Researcher: The target is the response regulator PleD, or possibly one domain of it: MTTKRILIIDDDDGVRDIIQISLEVAAGWEVITACCGTEGLQLAQSEQPDAILLDVMMPDMDGATTFKRLQANPATQQIPTILLTAKAKMSEKQQFIALGVTGVITKPFEAMDLVDQIRTLLRWTN
The starting binder is a nanobody: QVQLQESGGGVVGPGGSLRLACAFSGRSLSGFTVAWFRQTPGEERDFVAAIQIFNLKASYGDFVEGRFTITRDNAKNTVNLQMNFLKPEDTADYYCAADDPDDSSLLFNYWGQGTQVTVSS

Here is the predicted structure of the unmutated complex.
Amino acid sequence: MTTKRILIIDDDDGVRDIIQISLEVAAGWEVITACCGTEGLQLAQSEQPDAILLDVMMPDMDGATTFKRLQANPATQQIPTILLTAKAKMSEKQQFIALGVTGVITKPFEAMDLVDQIRTLLRWTN
Amino acid sequence: QVQLQESGGGVVGPGGSLRLACAFSGRSLSGFTVAWFRQTPGEERDFVAAIQIFNLKASYGDFVEGRFTITRDNAKNTVNLQMNFLKPEDTADYYCAADDPDDSSLLFNYWGQGTQVTVSS
Repeated sequence: MTTKRILIIDDDDGVRDIIQISLEVAAGWEVITACCGTEGLQLAQSEQPDAILLDVMMPDMDGATTFKRLQANPATQQIPTILLTAKAKMSEKQQFIALGVTGVITKPFEAMDLVDQIRTLLRWTN
Repeated sequence: QVQLQESGGGVVGPGGSLRLACAFSGRSLSGFTVAWFRQTPGEERDFVAAIQIFNLKASYGDFVEGRFTITRDNAKNTVNLQMNFLKPEDTADYYCAADDPDDSSLLFNYWGQGTQVTVSS
């Protein structure tokens, strides 16, 4: 399929909107949004996206807990997940990768570069 | 309370093999991820290998290039790292770590003391 479906899990309305616009305009991808971890888990299972962008710092159910639940569920464990985090250092990146995260994008990110970063991390072609 | 203890480090010539073991005790590690990291002085830790205890799914750092194998030994309650075709650049302190899936952190919660691997030329 030439059109990709991306689930964005982020509690910040502004960040979700910027990401959605960037992906839709620059790549023509379909974007599904979730405002929290619980909604994200439900949508990941029901919508079966091609990838997940997951914010780490969320209230109630944070991104770490959300990711671990995605990995524990056979219906969603195969969906590649990219973390959005302000805490990315080389040593922390290695620990995220050890836990099964596909990649990390550091906030703040350049909206114009976002599609290319996602393609690179997921090894997707144009 | 989870306790991890590494063993099996030592000195070996280039091309040699070593088998590291991580013994864990304290509580059930059902659902945990157990991983090996390595570190040389003055550098950050590198991911070597990980295994999810529930499903035995293993993953490896890029530099491993098929030379290492991580496995679980249920009878001995260990996670083992078989290291083959060792190179001088594999010289490091090797650490076993475990991540509790119920912890909100994406960082490993439990660490062993480390075991030294030296590949002498």
Where does it sit, and what holds it there?

Modeller: Mostly on target helices, around a greasy patch that includes A64, F96, A98 and L99. K68, Q71, Q94 and Q95 give that patch a polar rim, and D62, Q77 and R123 lie on nearby loops. The binder's third loop, CDR3, does most of the work. L106 and F108 cover the greasy patch, D99 forms a salt bridge with the target's K68, and the backbones of D100, D103 and S105 hydrogen-bond to that same lysine. Framework residues F37, F47 and W111 add contacts around Q94 and Q95. Numbers simply count along each chain. All of this, structures and binding changes alike, is a model's prediction; none of it has been observed in an experiment.

Researcher: Trial 1 changes four CDR3 residues: D103G/S104R/L107V/F108I. Would the complex be more or less stable?

Modeller: About equally stable, by prediction, so the parent stays as it is. L107 touches the target's E92 and Q95, and the smaller V107 keeps only a faint contact with Q95. I108 still covers Q95 and L99 but loses A98. The backbone hydrogen bonds from 103 to K68 and from 108 to Q95 both survive, which may be why so much trimming costs little.

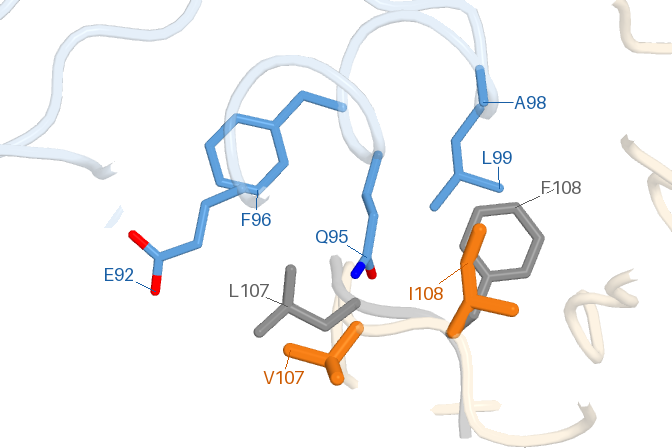
L107V and F108I beside the target's E92, Q95, F96, A98 and L99, with old side chains in gray, new ones in orange and the target in blue. Here and below, any dashes link polar atoms that lie close in one sampled model; only those that persist from model to model count as bonds in the text.

Researcher: Trial 2 is a single mutation, S104D, again in CDR3. How would you characterise its impact on the bound state?

Modeller: Unaltered, as far as the model can tell, and the parent is kept. S104 only grazes the target's D62, A64 and T65. D104 gains a hydrogen bond to T65, but it also brings a negative charge to a spot near the target's acidic D62, so gain and cost may cancel.

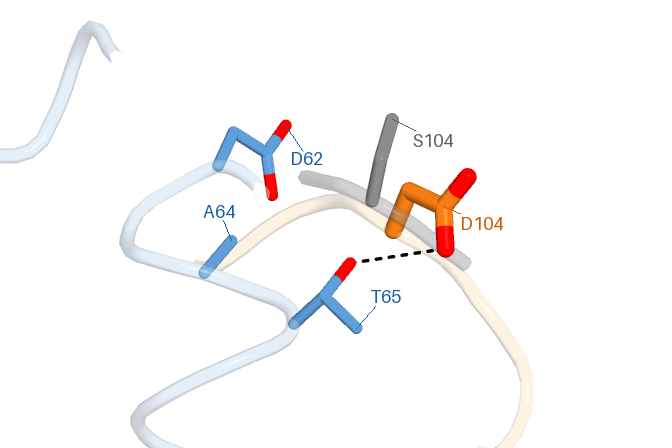
S104D beside the target's D62, A64 and T65.

Researcher: Trial 3 combines T33S in CDR1 with D100F and S104I in CDR3. Tell me what that does to affinity for the target.

Modeller: It is predicted to leave it unchanged, and the parent stands. S33 loses T33's contact with the target's L99, and F100 loses the backbone hydrogen bond to K68. I104 touches the target as lightly as S104 did. Elsewhere, the binder's Q52 gains a hydrogen bond to the backbone of A98 and a contact with L99, while F54 reaches Q71. Those gains may offset the losses.

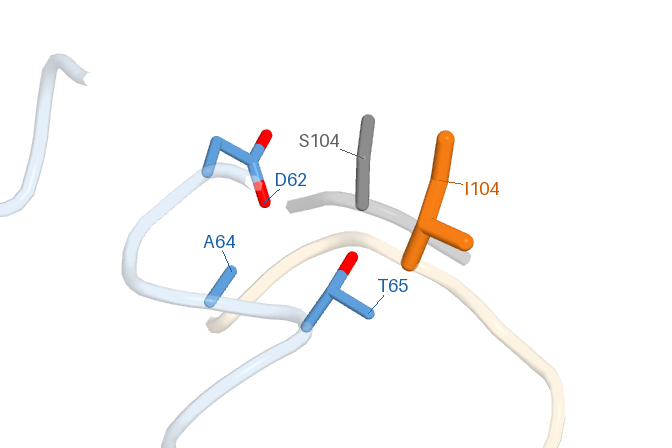
S104I beside the target's D62, A64 and T65.

Researcher: Trial 4 is S59Y in CDR2 with D100Y and S104G in CDR3. Which direction does binding move?

Modeller: Nowhere; it is modelled as flat, and the parent carries on. Y59 gains a lot on paper, lying against the target's A98, L99 and G100 and hydrogen-bonding to their backbone, where S59 merely brushed A98. But the backbone hydrogen bonds to K68 from 100 and 103 both disappear. New contacts on one side seem to be paid for on the other.

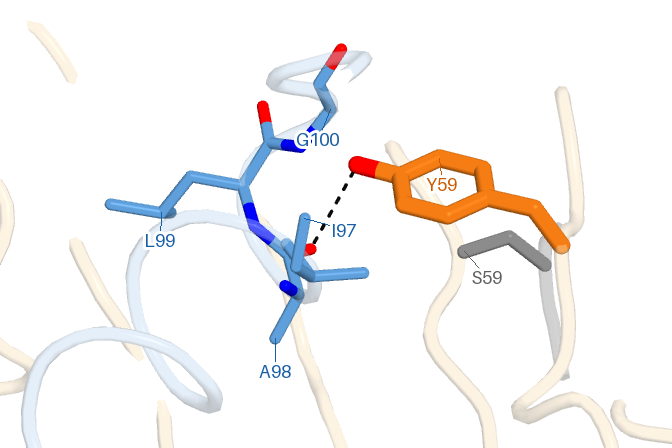
S59Y beside the target's I97, A98, L99 and G100.

Researcher: Trial 5 takes V34I in CDR1 and D99E/D100S/P101V in CDR3. Could that give the binder a tighter hold?

Modeller: No, the predicted hold stays similar, and the parent is unchanged. E99 keeps both the salt bridge with the target's K68 and the contact with L99, as expected when one acid replaces another. S100 keeps its backbone hydrogen bond to K68, though S105 loses its own. Residue 34 touches nothing on the target before or after, and 101 only skims K68 in both versions.

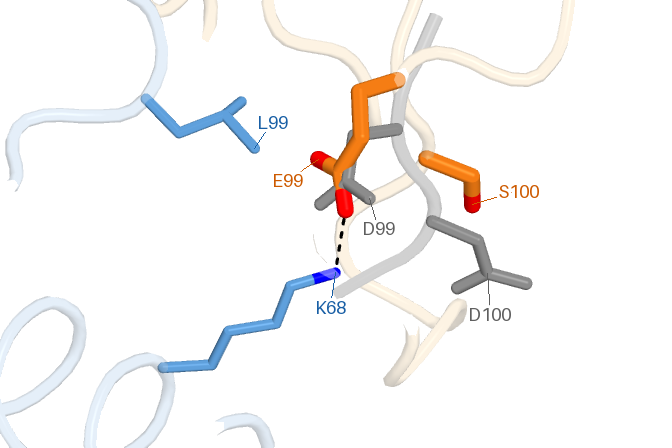
D99E and D100S beside the target's K68 and L99.

Researcher: Trial 6 rewrites four neighbours in CDR3: S105A/L106D/L107F/F108L. More stable, or less?

Modeller: Much less stable, according to the model, so the parent stays. The prediction no longer settles on a trustworthy complex, which leaves no new contacts to read. In the parent, L106 is buried against the target's A64, K68, L83, F96 and L99. Putting a charged aspartate among those greasy residues is a likely cause, but the four mutations came together and the blame can't be divided.

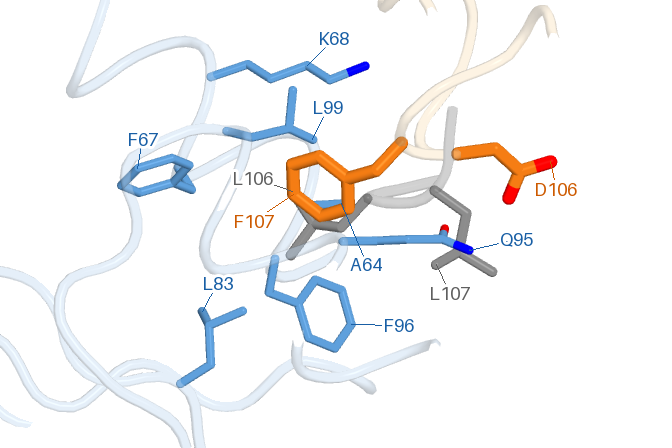
L106D and L107F beside the target's A64, F67, K68, L83, Q95, F96 and L99.

Researcher: Trial 7 pairs Q52N/I53G in CDR2 with S104D in CDR3. What is the impact on the bound state?

Modeller: It is predicted to be stabilised, and this becomes the new parent. The mutated residues show little reason for it. N52 grazes the target's Q71 and L99 just as Q52 did, G53 touches nothing, as I53 did, and D104 now sits near the target's D62, charge against like charge. The visible gain is next door, where F54 settles on Q71 and A72. The smaller residues at 52 and 53 may let it do so. S104D alone was flat in trial 2, so it is unlikely to explain the gain by itself.

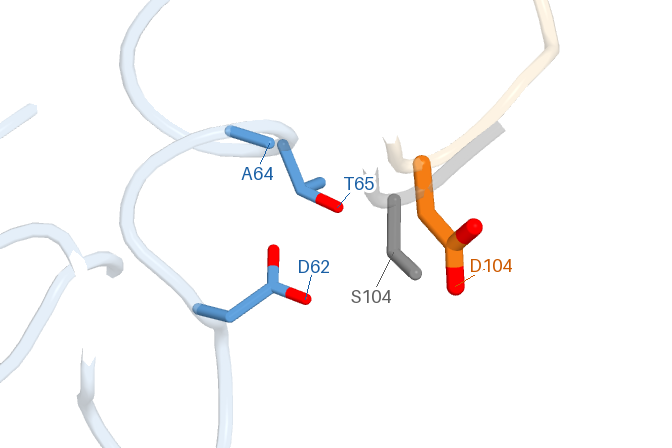
S104D beside the target's D62, A64 and T65, as it appears alongside Q52N and I53G.

Researcher: Trial 8 goes into that parent: T33M in CDR1, A50W and F54H in CDR2, F108T in CDR3. What does it do to affinity?

Modeller: Lowers it sharply, in the model's estimate, and the parent holds. Again no reliable complex comes out. The parent's T33 touches the target's L99, A50 touches A98, F54 covers Q71 and A72, and F108 covers Q95, A98 and L99. Two small residues become bulky and two aromatic ones become more polar, which probably suits this close-fitting, greasy surface badly. Which mutation matters most can't be said.

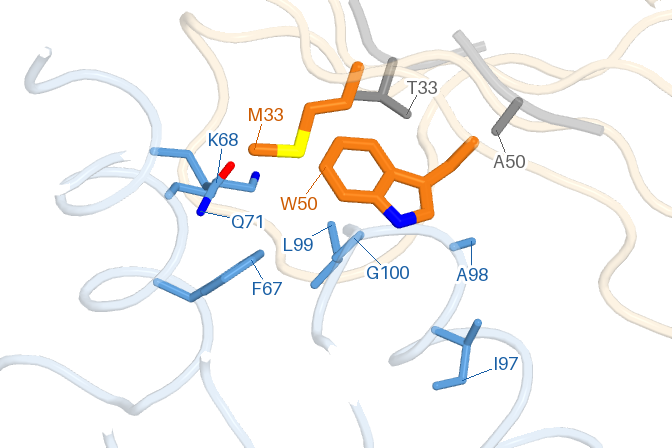
T33M and A50W beside the target's F67, K68, Q71, I97, A98, L99 and G100.

Researcher: Trial 9 is F54L alone, in CDR2. Which direction does binding move?

Modeller: It stays flat, by prediction, and the parent is retained. L54 keeps F54's contacts with the target's Q71 and A72 and adds K68, while N55 beside it reaches Q77. A greasy side chain seems to be enough here, with no need for an aromatic ring.

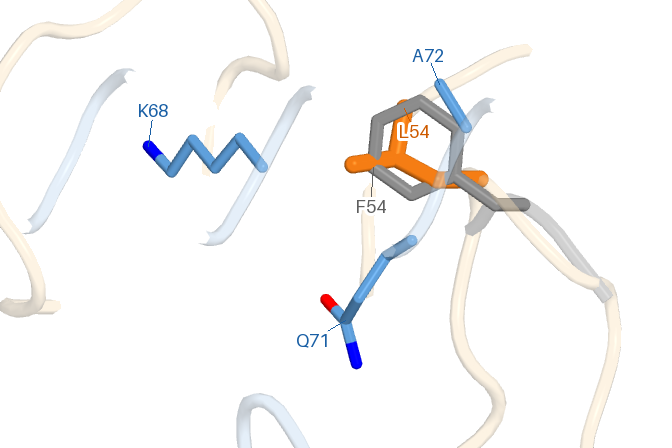
F54L beside the target's K68, Q71 and A72.

Researcher: Trial 10 is P101V alone, in CDR3. Could it give a tighter hold?

Modeller: Yes, a tighter hold is predicted, and V101 joins the parent. The residue itself only skims the target's K68, as proline did. What changes lies elsewhere: D103 gains a salt bridge with K68, and the binder's framework D62 gains one with the target's R123. Proline is the more rigid residue, so replacing it may let CDR3 adjust, though the contacts alone don't prove that.

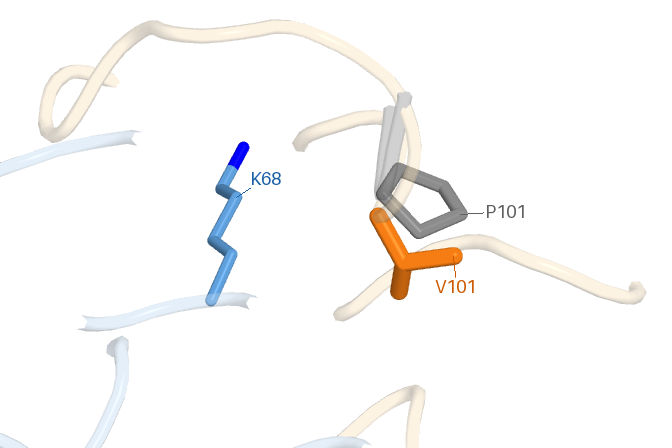
P101V beside the target's K68.

Researcher: Trial 11 puts D99E/D103S/D104P into that parent, all in CDR3. More or less stable?

Modeller: About equally stable in the prediction, so the parent remains. E99 keeps its contact with the target's L99 but this time loses the salt bridge with K68. S103 also gives up a salt bridge with K68 while keeping its backbone hydrogen bond. P104 still grazes A64. Losing two charge pairs at no predicted cost is surprising, and the contacts don't explain it.

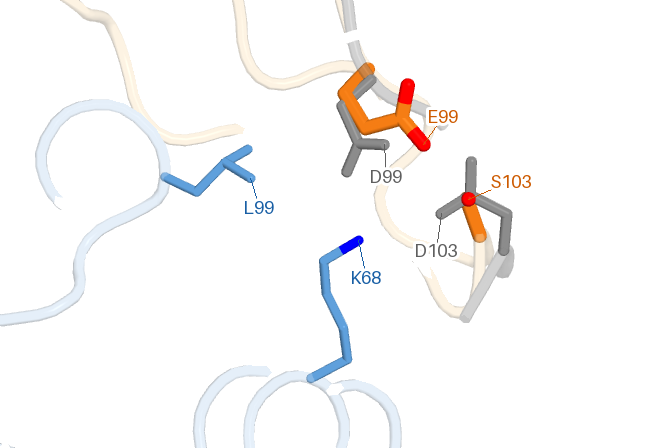
D99E and D103S beside the target's K68 and L99.

Researcher: Trial 12 is T33W alone, in CDR1. How does it affect the bound state?

Modeller: It is predicted to be destabilised, and the parent is kept. W33 actually touches more of the target, meeting A98, L99 and G100 where T33 met only L99. The likely trouble is size: a large ring has to fit where a small side chain sat.

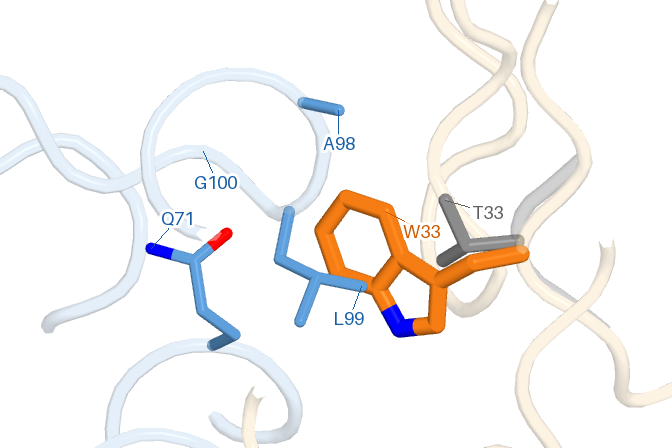
T33W beside the target's Q71, A98, L99 and G100.

Researcher: Trial 13 is F108Y alone, adding just a hydroxyl in CDR3. What happens to affinity?

Modeller: It drops a long way, in the model's view, and the parent stays. Y108 keeps every contact F108 had with the target's Q95, A98 and L99, and adds a hydrogen bond to the backbone of A98. Meanwhile D103 loses its salt bridge with K68, and W111 loses Q95. A polar group in a greasy spot may be the problem, but the listed contacts hardly account for so large a fall.

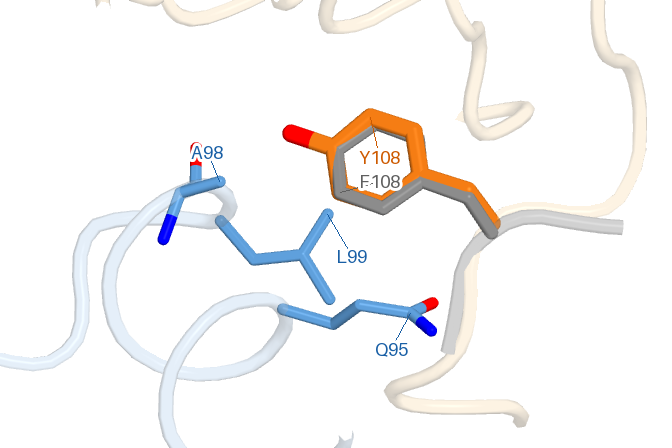
F108Y beside the target's Q95, A98 and L99.

Researcher: Trial 14 combines N52L in CDR2 with V101P/S105T in CDR3. Which way does binding move?

Modeller: Steeply downward, by prediction, so the parent stands. L52 gains a firmer contact with the target's L99, and D104 picks up a salt bridge with R69 and a backbone hydrogen bond to T65. Against that, T105 loses the backbone hydrogen bond to K68, the binder's D62 loses R123, and F54 slides from K68 and A72 towards Q77. This also undoes the proline replacement that helped in trial 10, though the three mutations can't be separated.

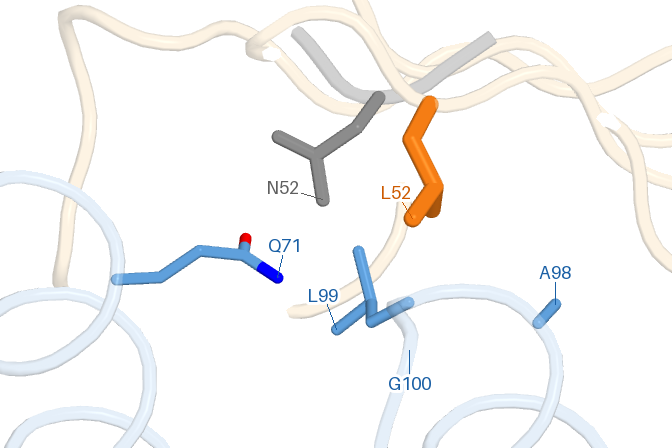
N52L beside the target's Q71, A98, L99 and G100.

Researcher: Trial 15 takes L29I in CDR1, F54L in CDR2 and D103S/L107S in CDR3. Could that tighten the hold?

Modeller: Yes, the model expects a tighter hold, and all four mutations enter the parent. S103 swaps its salt bridge with the target's K68 for a side-chain hydrogen bond and keeps the backbone one. L54 covers K68, Q71 and A72 as F54 did. S107 gives up most of L107's contact with E92 and Q95, and residue 29 touches nothing either way. Around them, N52 hydrogen-bonds to the backbone of L99, N55 to that of Q71, and K57 meets Q77. Those polar gains in CDR2 may outweigh the contacts that F47 and W111 lose. F54L was flat alone in trial 9, so the credit belongs to the set.

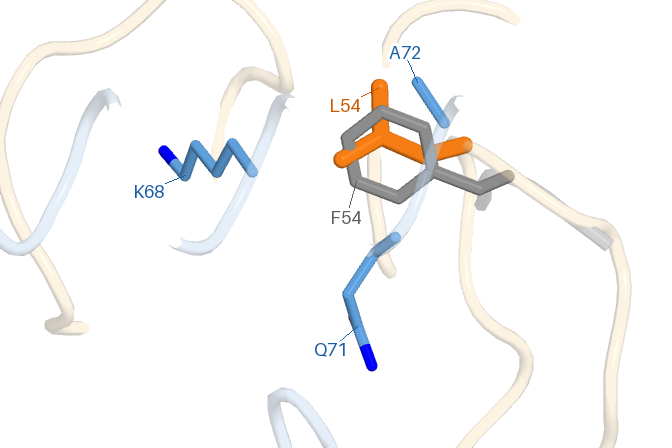
F54L beside the target's K68, Q71 and A72, as it appears alongside L29I, D103S and L107S.

Researcher: Trial 16 is N52D alone, in CDR2. More or less stable?

Modeller: Less stable, by prediction, and the parent is kept. N52 hydrogen-bonds to the target's Q71 and to the backbone of L99; D52 holds neither. L54 also loses K68, and K57 loses Q77. The two side chains are close in size, so the new negative charge is the likely culprit.

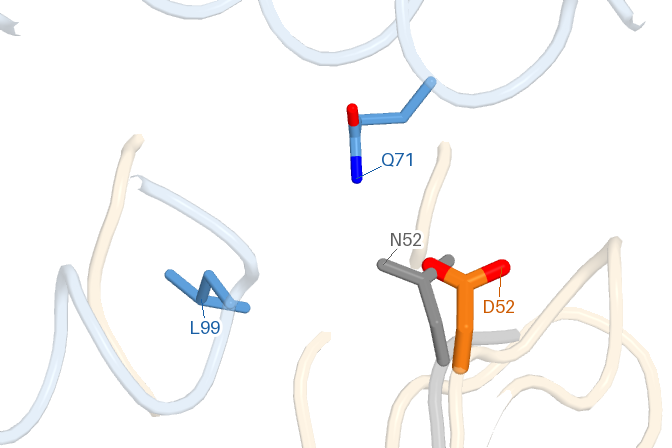
N52D beside the target's Q71 and L99.

Researcher: Trial 17 is N52Y/K57N in CDR2 with F108T in CDR3. What is the impact on the bound state?

Modeller: Strongly destabilised, the model says, so the parent is unchanged. Y52 trades N52's hydrogen bonds for contact with the target's L99 and G100, and N57 nearly lets go of Q77. T108 gains a side-chain hydrogen bond to Q95 but no longer covers A98. New contacts from L106 to F67 and from S107 to Q95 don't make up for it. Losing greasy cover at 108 probably hurts, though the three mutations share the blame.

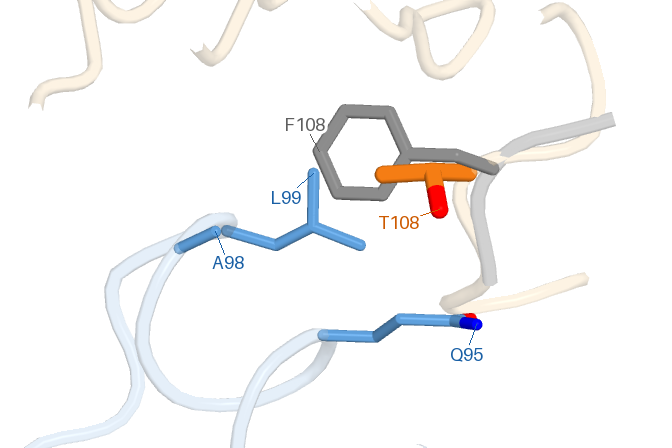
F108T beside the target's Q95, A98 and L99.

Researcher: That was the last trial. Which design finishes ahead?

Modeller: The parent set in trial 15, predicted to bind far better than the start. It carries L29I, Q52N, I53G, F54L, P101V, D103S, S104D and L107S: QVQLQESGGGVVGPGGSLRLACAFSGRSISGFTVAWFRQTPGEERDFVAAINGLNLKASYGDFVEGRFTITRDNAKNTVNLQMNFLKPEDTADYYCAADDVDSDSLSFNYWGQGTQVTVSS

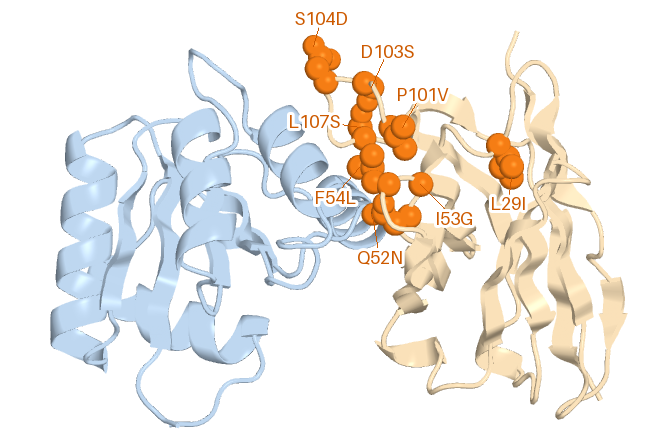
The whole predicted complex, with the target in pale blue, the binder in pale orange and the side chains that differ from the start as orange spheres.

Researcher: So what does this target want from a binder?

Modeller: The predictions favor a greasy CDR3 core on the target's A64, F96, A98 and L99. F108 is the clearest case: tyrosine alone is costly there, and both sets containing threonine fall far. Isoleucine passes in one set, so a ring may not be essential. L106 should probably stay greasy too, though its only test came in a group.

Around K68, they favor acidic or hydrogen-bonding partners. D99 does this in the final design, and serine serves at 103. No single contact there looks indispensable, since several sets lose one and stay level. At 101, valine beats proline when tested alone.

In CDR2, position 52 favors a small, neutral, polar side chain that can hydrogen-bond to Q71 and the backbone of L99. Aspartate alone is worse, and the sets with leucine or tyrosine do badly. Position 54 needs a greasy side chain, and leucine or phenylalanine will do. Position 33 should stay small, since tryptophan alone costs binding. Position 104 is tolerant, with little change across very different residues.

What to avoid is bulk where the fit is close, and charge or extra polarity against the greasy patch. An added contact is no guarantee either: W33 and Y108 both gain some and are still predicted to bind worse.